User: Which part of this target should a binder care about most? I'm starting from an antibody Fv against the E3 ubiquitin-protein ligase siah-1-like from Coccinella septempunctata.
Target: MIADEENIDDNVAQTIMKSIRNAMKCCCCGKTMELPIWTCLSGHNICSKCTRSNEVCPQCFGNTKERLRNFELEKIYNICIGKSPTFFEEE
Starting Fv, heavy then light chain: VH: QVQLVQSGAEVKKPGASVKVSCKASGYTSTDYVDTWVRQAPGQGLEWMGWIRLLGRRTNYAQRLQGRVTMTTDTSTSTAYMELRSLRSDDTAVYYCARKDIKKGSGGTPYFDPWGQGTLVTVSS VL: DIQMTQSPSSLSASVGDRVTITCRASQSIGFYYNWYQQKPGKAPKLLISASDSEGSGVPSRFSGSGSGTDFTLTISSLQPDDFATYYCQQLYNAKITFGQGTKLEIK

This is the structural model for those sequences.
């Protein structure tokens, strides 16, 4: 049985929100990414600025010119700011 | 546990080349980076470059560009560093070290393990 | 290239002392730095990773702190086994650089 969303435990919700905020951080600069979101071929998320300024992903040493656009994470981003425009500005 | 074992010490004349080997044993990931670092007597560590197994992509320190070549032979689990046009100031202990791309993902990457070092002496 | 300026270059201390070694990067490198320990005739050994204060078998007296440009390695109570040379390392843009080293000697 799927629990009612209104009854989701606050600790679980906070853990999920922290995880989403962390997934939205650029692995190079640590800042919350603006769209488009790029992902290196090893799965590390990189913002557009850092794909231009960094020759390689610092996590895996992969070429930042070899990357995929992460449309699914962008959908999650848009949902978050649609519900709370300051979602990624919270500490 | 992966161990890196390097080839033995070498004595070379100026102008010659040296090729140091670094053989891995134990379980080995299919995606890793091997880096080479040297240390002249009484001096600090100097990064030379790295090679990533996947794609065999290399990145060399600027001051060694044109003199160094790094390669890997997966059939023998051995990485190689070749330094050409040797000079007396290339006298150093040469280390290899490995980063498994799958280890420490999301955190700070680091090189572990390290080879035991190979002394290369360049003298006339 | 990112410069790593390590201080001091050498240090004399006694068993039981608290020691702090500092490193400054020429630009922000976030958490993309490590500390290595090296004993004479041996390869460098990972001591502290910025995002994970452990290398395997690292005693709790070793700690690292800092992010961005300024980092410290602290040894809370020196033991005889800690007399070695220490290096900070950055790998932010994969153009790896080391600090010049800090030689820690027994007083």
């Amino acid at each position: 049985m799927i629990a009612d969303e209104e009854n989701i435990d606050d600790n679980v919700a906070q853990t999920i929100m922290k995880s989403i905020r962390n997934a939205m951080k650029c692995c190079c600069c640590g800042k919350t990414m603006e769209l488009p979101i790029w992902t290196c071929l090893s799965g590390h998320n990189i913002c557009s600025k850092c794909t231009r300024s960094n020759e390689v992903c610092p996590q895996c040493f992969g070429n930042t010119k070899e990357r995929l656009r992460n449309f699914e994470l962008e959908k999650i981003y848009n949902i978050c700011i649609g519900k709370s425009p300051t979602f990624f500005e919270e500490e | 546990q992966v161990q890196l074992v390097q080839s033995g010490a070498e004595v070379k004349k100026p102008g010659a080349s040296v090729k140091v080997s670094c053989k891995a044993s134990g379980y080995t990931s299919t995606d890793y980076v091997d880096t080479w670092v040297r240390q002249a007597p009484g001096q600090g560590l100097e990064w030379m470059g790295w090679i990533r197994l996947l794609g065999r992509r290399t990145n060399y320190a600027q001051r060694l560009q044109g003199r160094v070549t790094m390669t890997t032979d997966t059939s023998t689990s051995t990485a190689y560093m070749e330094l050409r046009s040797l000079r007396s100031d290339d006298t150093a202990v040469y280390y290899c070290a490995r980063k498994d791309i799958k280890k420490g993902s999301g955190g700070t990457p680091y090189f572990d393990p390290w080879g035991q070092g190979t002394l290369v002496t360049v003298s006339s | 290239d990112i410069q790593m300026t390590q201080s001091p270059s050498s240090l004399s201390a006694s068993v039981g002392d608290r020691v702090t070694i500092t490193c400054r990067a020429s630009q922000s490198i976030g958490f993309y730095y490590n500390w290595y320990q090296q004993k004479p005739g041996k390869a460098p050994k990972l001591l502290i990773s910025a995002s994970d204060s452990e290398g395997s078998g690292v005693p709790s007296r070793f700690s690292g702190s800092g992010s961005g440009t300024d980092f410290t390695l602290t040894i809370s109570s020196l033991q005889p086994d800690d007399f070695a040379t220490y290096y900070c390392q950055q790998l932010y843009n994969a153009k790896i650089t080391f600090g010049q080293g800090t030689k820690l000697e027994i007083k």

Model: An exposed phenylalanine, F61, in a loop beside C60 and G62. In the starting model, H:V33, H:W50, H:F111, L:L91, L:A94 and L:I96 all pack on it. Around it, H:R52 bonds to the target's S42 and C60, while L:Y32 and L:Y92 cover C27 and C28. Structures and binding calls alike are computed here; nobody has measured them. Each mutant is compared with the parent sequence, the best design so far, and replaces it only if predicted to bind better. H: and L: mark the antibody's chains, numbered sequentially.

User: Take H:D112E in CDR-H3 with L:L91R in CDR-L3. Would that mutant be a stronger or a weaker candidate for binding the target?

Model: Much weaker, by prediction. H:D112 has no steady target contact, and L:L91 packs on F61. The mutant gives no pose reliable enough to show what E112 or R91 does. R91 swaps a greasy side chain for a charged one, but with two changes made together, neither can be blamed.

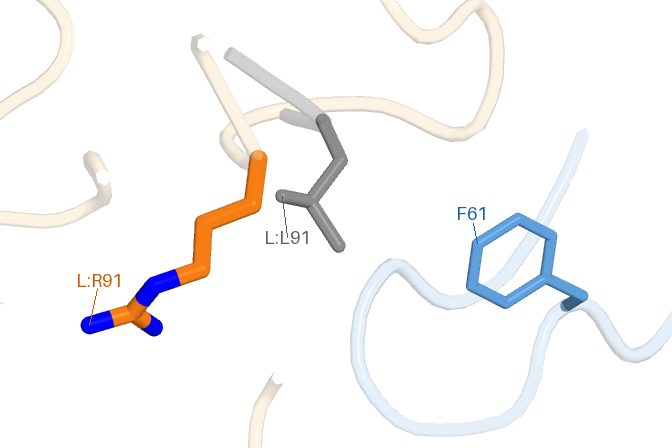
L:L91R beside the target's F61, with the old side chain gray, the new one orange and the target blue, modelled on the parent's pose. Each close-up shows one of several predicted models, with close polar atoms joined by dashes; the discussion ignores those that don't recur across predictions.

User: Keep L:L91R, but pair it with H:K99Q in CDR-H3. Is that something I'd regret ordering, binding-wise?

Model: No, predicted binding improves, and both changes carry forward. H:K99 only grazes the target's Q59; Q99's side chain hydrogen-bonds to Q59's backbone. L:R91 still packs on F61 and adds a side-chain bond to P58's backbone. H:P109 and L:Y32 now pack on Q59, and L:Y92 bonds to N54. There are costs: H:W50 leaves V56, H:S105 loses H44, and H:G106 loses its backbone bond to Q59. Polar side chains that can reach exposed backbone probably help, though the two changes aren't separated.

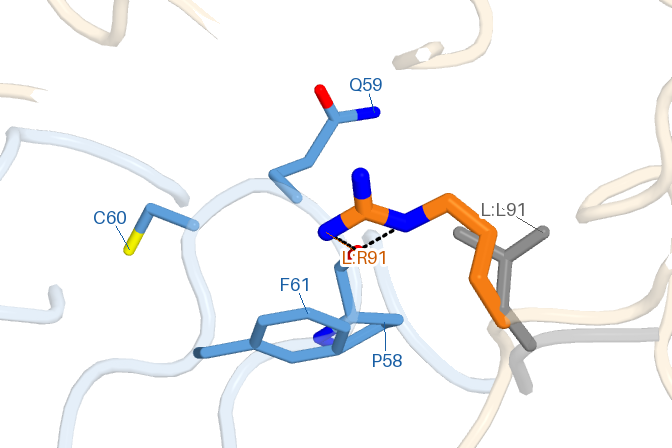
L:L91R near the target's P58, Q59, C60 and F61.

User: True or false: H:R52N in CDR-H2, with L:R91S and L:Y92E in CDR-L3, strengthens binding to the target.

Model: False; the mutant is predicted to bind far more weakly. In the parent sequence, H:R52 bonds to S42 and to C60's backbone and packs on C60. L:R91 holds P58 and F61, while L:Y92 packs on C28 and bonds to N54. None of the replacements can be placed with confidence. N and S are shorter than R, and E trades an aromatic ring for negative charge, so lost reach and packing are plausible reasons, not separable ones.

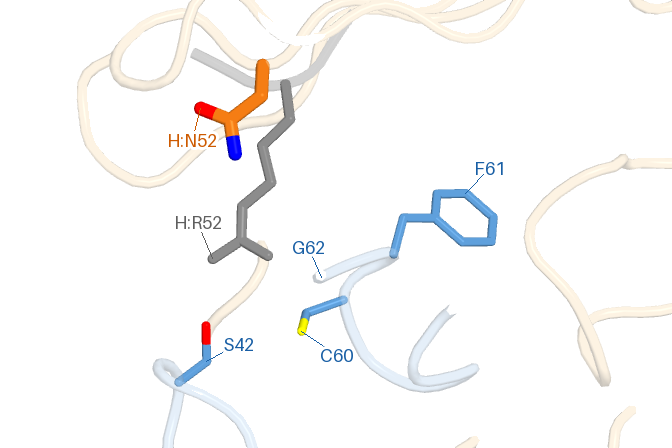
H:R52N near the target's S42, C60, F61 and G62, modelled on the parent's pose.

User: Next, H:Q99N and H:P109Q in CDR-H3, plus L:Y32L in CDR-L1. Does this mutant lose or gain affinity relative to the parent sequence?

Model: It loses affinity, and by a large margin, according to the prediction. H:Q99 bonds to Q59's backbone and H:P109 packs on Q59. L:Y32 does more: it bonds to C27's backbone and to Q59, and packs on C27, P58 and Q59. The new interface isn't resolved well enough to read. L lacks tyrosine's ring and hydroxyl, which may matter, but the other two changes could contribute.

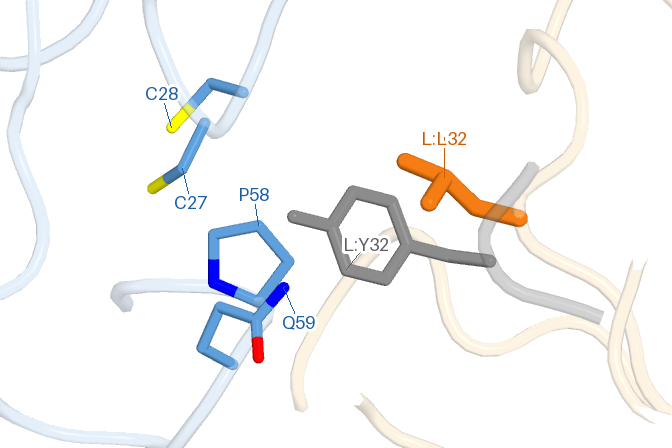
L:Y32L near the target's C27, C28, P58 and Q59, modelled on the parent's pose.

User: What about H:R52N again, now with H:F111V in CDR-H3 and L:Y92K? Stronger or weaker candidate?

Model: Much weaker, the model suggests. H:R52 gives up its established place at S42 and C60, and L:Y92 its place at C28 and N54. H:F111 has less to lose, since it only brushes F61 in the parent sequence. Where the new side chains settle is uncertain. K is flexible and charged, a poor substitute for an aromatic ring packed on C28, though that can't be singled out as the cause.

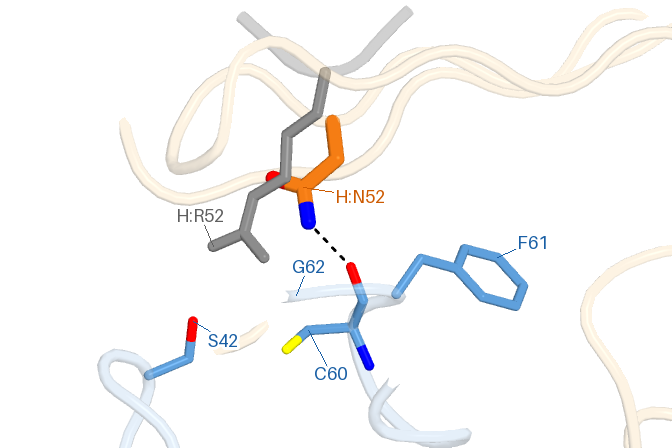
H:R52N near the target's S42, C60, F61 and G62.

User: Would I regret ordering H:G106D in CDR-H3 with L:Y32W?

Model: Not really; predicted binding is about the same, so the parent sequence stays. L:W32 keeps the bond to C27's backbone and the packing on C27, P58 and Q59, but loses the side-chain bond to Q59. H:D106 gains a backbone bond to Q59. Elsewhere, H:N59 bonds to E55, L:R91 also reaches Q59's backbone, and L:Y92 bonds to N54 through its backbone instead of its side chain. Tryptophan is also large, aromatic and able to hydrogen-bond, which may be why it can stand in for tyrosine.

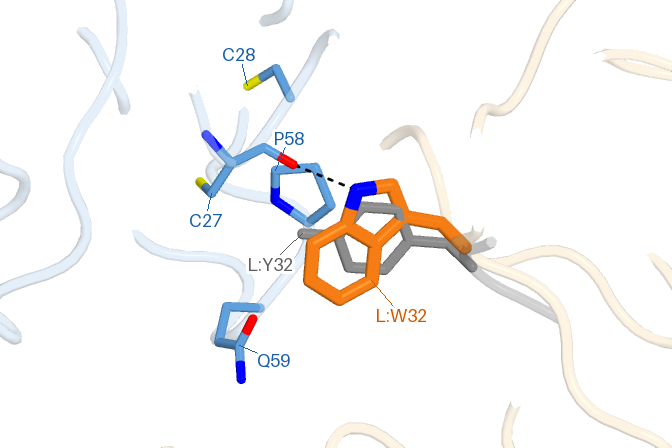
L:Y32W near the target's C27, C28, P58 and Q59.

User: True or false: H:W50D in CDR-H2, combined with L:Y32R and L:Y92R, strengthens binding.

Model: False; binding is predicted to get much weaker. All three positions offer aromatic rings in the parent sequence: H:W50 on F61, L:Y32 on C27, P58 and Q59, and L:Y92 on C28. The mutant puts charge at each, and its pose can't be trusted in detail. Losing three aromatic contacts at once is a likely reason, but their shares are unknown.

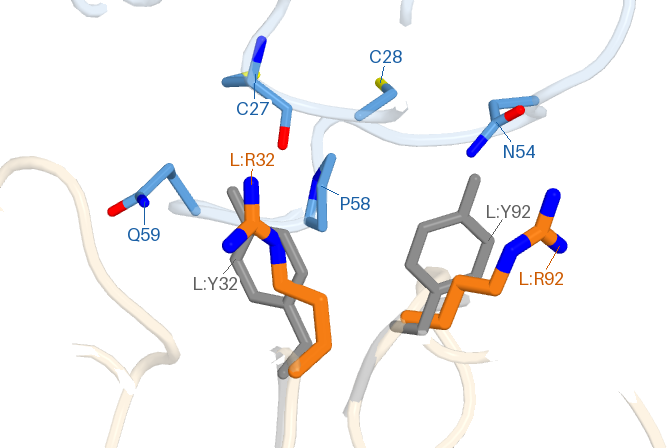
L:Y32R and L:Y92R near the target's C27, C28, N54, P58 and Q59, modelled on the parent's pose.

User: Now H:R52Q, H:F111R and L:Y32Q. Is affinity lost or gained?

Model: Lost, and heavily, in the prediction. Q at H:52 is polar but shorter than arginine and uncharged. Q at L:32 could still hydrogen-bond, but has no ring to cover C27, P58 and Q59. H:F111R puts charge where a phenylalanine grazes F61. No dependable new contacts emerge, so the model can't say which change hurts most.

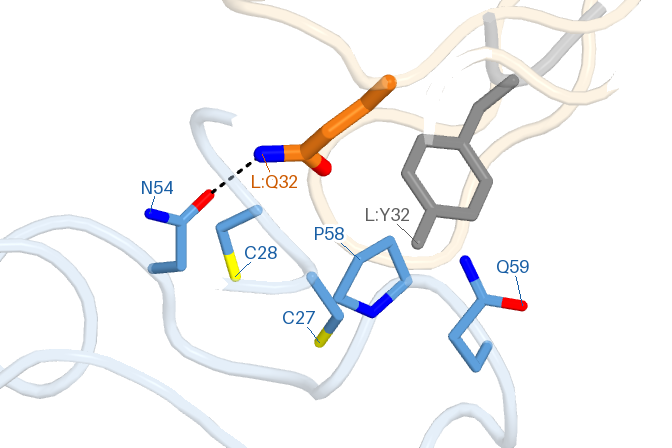
L:Y32Q near the target's C27, C28, N54, P58 and Q59.

User: Here are changes away from the contacts: H:T58P in CDR-H2, with L:I29V and L:Y33L in CDR-L1. Stronger or weaker candidate?

Model: Stronger, it seems from the modelling, and all three changes carry forward. None of these residues steadily touches the target before or after. Nearby, H:W50 regains V56, H:G106 makes a backbone bond to H44, and L:Y92 again bonds to N54 through its backbone instead of its side chain. The changes may subtly reshape the loops, but the contacts don't establish that or show which change matters.

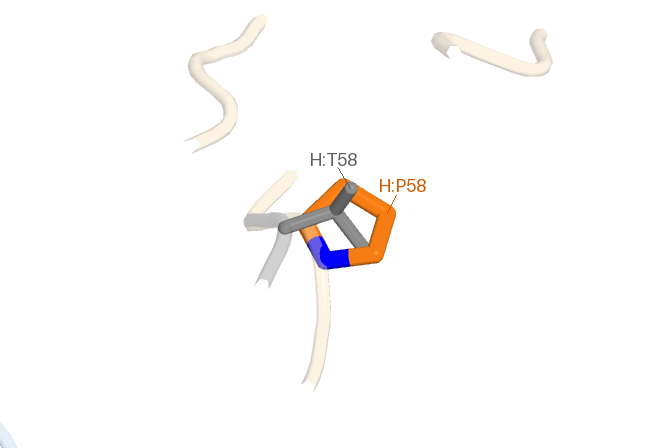
H:T58P, with no target residue close enough to be drawn.

User: Would L:Y32L with L:Y92F be one to regret ordering?

Model: Probably; predicted binding gets much worse. L:L32 packs on C28 and P58 but loses both hydrogen bonds, to C27's backbone and to Q59, along with the packing on C27 and Q59. L:F92 keeps its backbone bond to N54 but no longer packs on C28. L:F31 gains packing on G30, which evidently doesn't compensate. Both changes remove a hydroxyl, so lost polarity is a reasonable suspect.

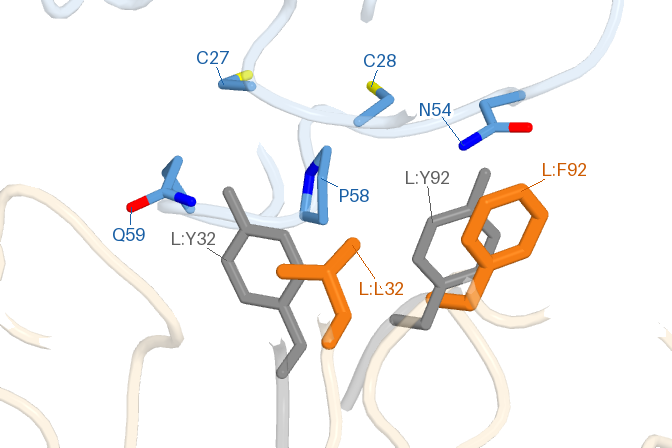
L:Y32L and L:Y92F near the target's C27, C28, N54, P58 and Q59.

User: True or false: H:G107Q in CDR-H3 plus L:R91W strengthens binding.

Model: False; the prediction is much weaker binding. L:R91 bonds to P58's backbone and packs on F61, whereas H:G107 barely meets Q59. Tryptophan could in principle suit F61, but it lacks arginine's charge and long, flexible reach. The bulk added at G107 may also interfere. Without a settled pose, those explanations stay open.

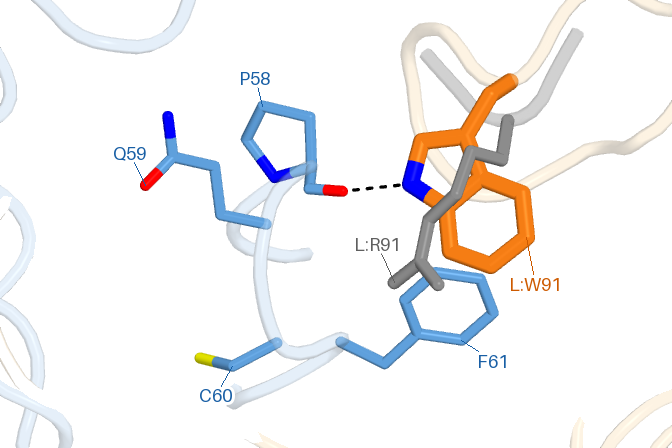
L:R91W near the target's P58, Q59, C60 and F61.

User: Does H:R52N with H:G106R and L:R91S lose or gain affinity against the parent sequence?

Model: It loses a great deal, by prediction. Here the contacts are readable. H:N52 bonds to the backbone of C60 and F61, but gives up S42 and the packing on C60. H:R106 loses the backbone bond to H44 and only skims K25, C26, C27 and Q59. L:S91 still packs on F61 but drops P58. L:Y92 trades its backbone bond to N54 for packing there. The shorter side chains at H:52 and L:91 probably cost reach, though G106R clouds the comparison.

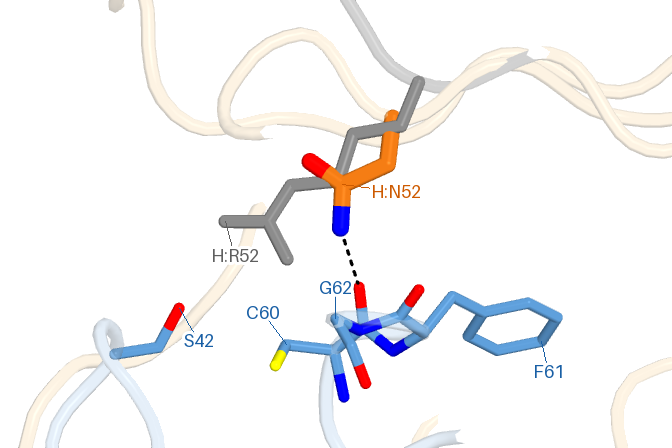
H:R52N near the target's S42, C60, F61 and G62.

User: Try H:I101F and H:G107K in CDR-H3 with L:R91Q. Stronger or weaker?

Model: Much weaker, on the model's reckoning. H:I101 packs on C60 in the parent sequence, H:G107 touches Q59 only lightly, and L:R91 holds P58 and F61. F is bulkier than I, K adds length and charge where there was no side chain, and Q is shorter than R. Any of these could disturb the fit; the uncertain pose doesn't tell them apart.

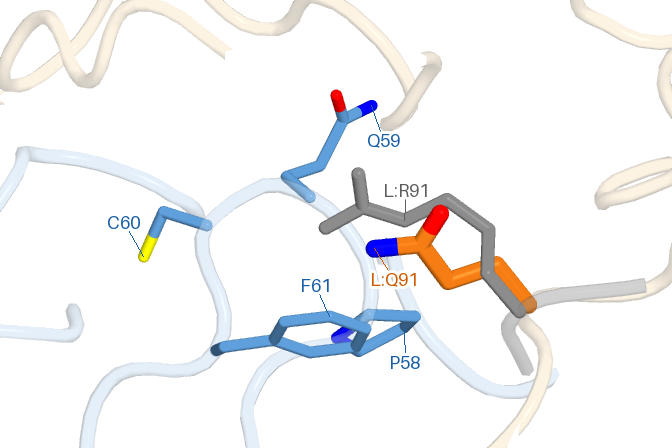
L:R91Q near the target's P58, Q59, C60 and F61, modelled on the parent's pose.

User: Would I regret L:Y32T with L:R91M?

Model: Probably; binding is predicted to be far worse. L:T32 keeps only the packing on P58, and L:M91 keeps F61 but loses P58's backbone. The whole pose shifts: H:G106 loses H44, L:Y92 loses its backbone bond to N54, and L:I96 leaves F61. New backbone bonds from H:K102 to H44 and H:G104 to S42, plus L:F31 packing on G30, don't rescue it. Threonine is small and methionine can't replace arginine's polar contact, which fits the losses.

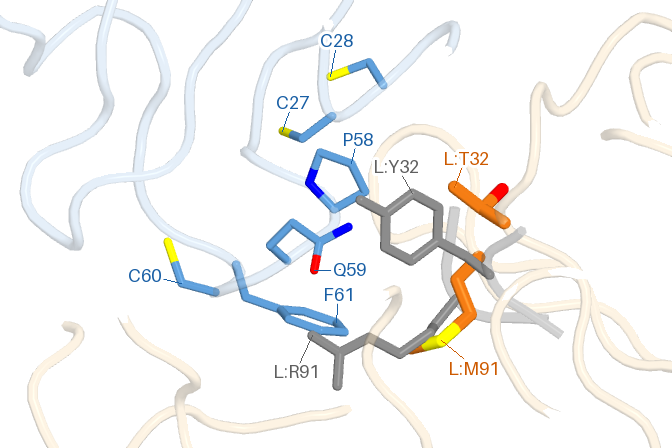
L:Y32T and L:R91M near the target's C27, C28, P58, Q59, C60 and F61.

User: True or false: H:V33F in CDR-H1, H:P109A and L:Y92Q together strengthen binding.

Model: False; predicted binding is much weaker. H:F33 actually gains packing on C60 while keeping F61. But H:A109 only skims P58 and Q59, and L:Q92 bonds to N54 through its side chain while losing C28 and the backbone bond. The pose shifts too: H:W50 leaves V56, H:R52 stops packing on C60, and H:G106 loses H44. H:K102's new backbone bond to H44 and L:A94's packing on F61 don't offset this. Perhaps the larger F33 forces a rearrangement, but that isn't isolated.

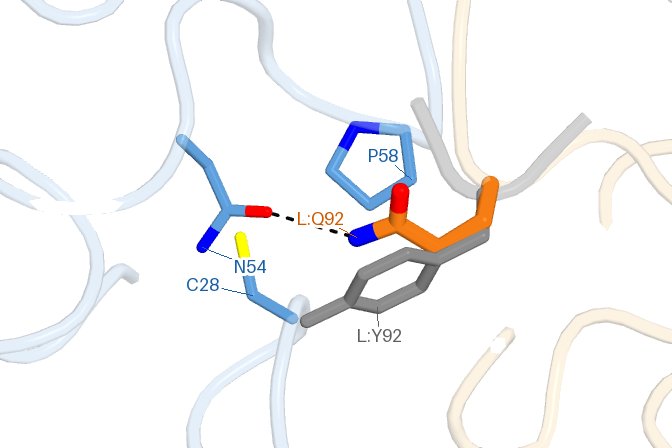
L:Y92Q near the target's C28, N54 and P58.

User: And H:R52D with H:G55N, both in CDR-H2, plus L:R91S: affinity lost or gained?

Model: Lost, by a wide margin, in the prediction. H:R52D reverses the charge at the residue that holds S42 and C60, and L:R91S shortens the one that reaches P58. H:G55 has no steady target contact to lose. The resulting arrangement is too uncertain to read, but swapping a long positive side chain for a short negative one is a plausible part of the problem.

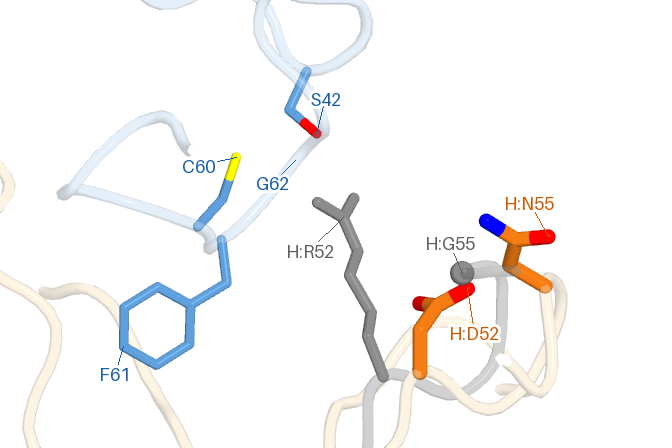
H:R52D and H:G55N near the target's S42, C60, F61 and G62, modelled on the parent's pose.

User: What of H:R56T in CDR-H2 with L:Y32L? Stronger or weaker candidate?

Model: Weaker, the prediction says, plainly but not drastically. H:R56 forms a salt bridge with the target's E66; uncharged T56 makes no steady contact. L:L32 again packs on C28 and P58 without tyrosine's hydrogen bonds, while L:F31 gains G30. Losing a charge pair and those polar contacts together fits the drop, in unknown proportions.

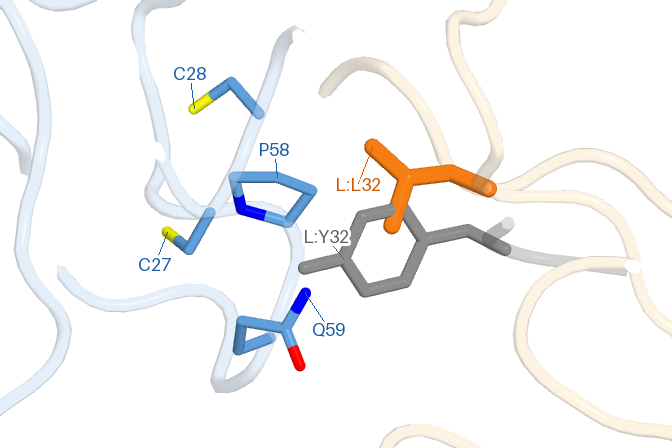
L:Y32L near the target's C27, C28, P58 and Q59.

User: So which design comes out on top?

Model: The parent sequence that carries H:K99Q, L:L91R, H:T58P, L:I29V and L:Y33L. It is predicted to be a far stronger candidate than the starting Fv, with moderate confidence in the modelled interface.
Best design, heavy then light chain: VH: QVQLVQSGAEVKKPGASVKVSCKASGYTSTDYVDTWVRQAPGQGLEWMGWIRLLGRRPNYAQRLQGRVTMTTDTSTSTAYMELRSLRSDDTAVYYCARQDIKKGSGGTPYFDPWGQGTLVTVSS VL: DIQMTQSPSSLSASVGDRVTITCRASQSVGFYLNWYQQKPGKAPKLLISASDSEGSGVPSRFSGSGSGTDFTLTISSLQPDDFATYYCQQRYNAKITFGQGTKLEIK

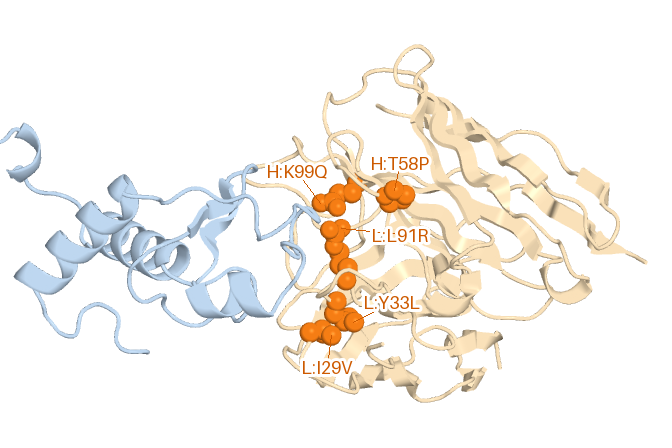
The whole final complex, target pale blue and binder pale orange, with the side chains that differ from the start as orange spheres.

User: What does this target want from a binder, then?

Model: The predictions favor a greasy, aromatic cluster around F61, ringed by polar side chains long enough to reach nearby backbone. H:V33, H:W50 and L:I96 supply packing on F61.

At L:32, they favor a large aromatic that can hydrogen-bond: tyrosine, with tryptophan about equal in its one trial. Leucine, arginine, glutamine and threonine all appear in weaker mutants. At H:52, keep arginine for S42 and C60; asparagine, glutamine and aspartate all coincide with large losses. At L:91, arginine serves both P58 and F61, and serine, tryptophan, glutamine and methionine all sit in much weaker mutants. At L:92, tyrosine looks best for C28 and N54; even phenylalanine comes with a loss.

H:Q99 suits Q59's backbone, and H:R56 pairs with E66. Be wary of adding bulk at H:G107, where both attempts fare badly.

Hold all this with some doubt. Every mutant combines changes, so no position is tested alone, and the gain from H:T58P, L:I29V and L:Y33L has no clear explanation in the contacts.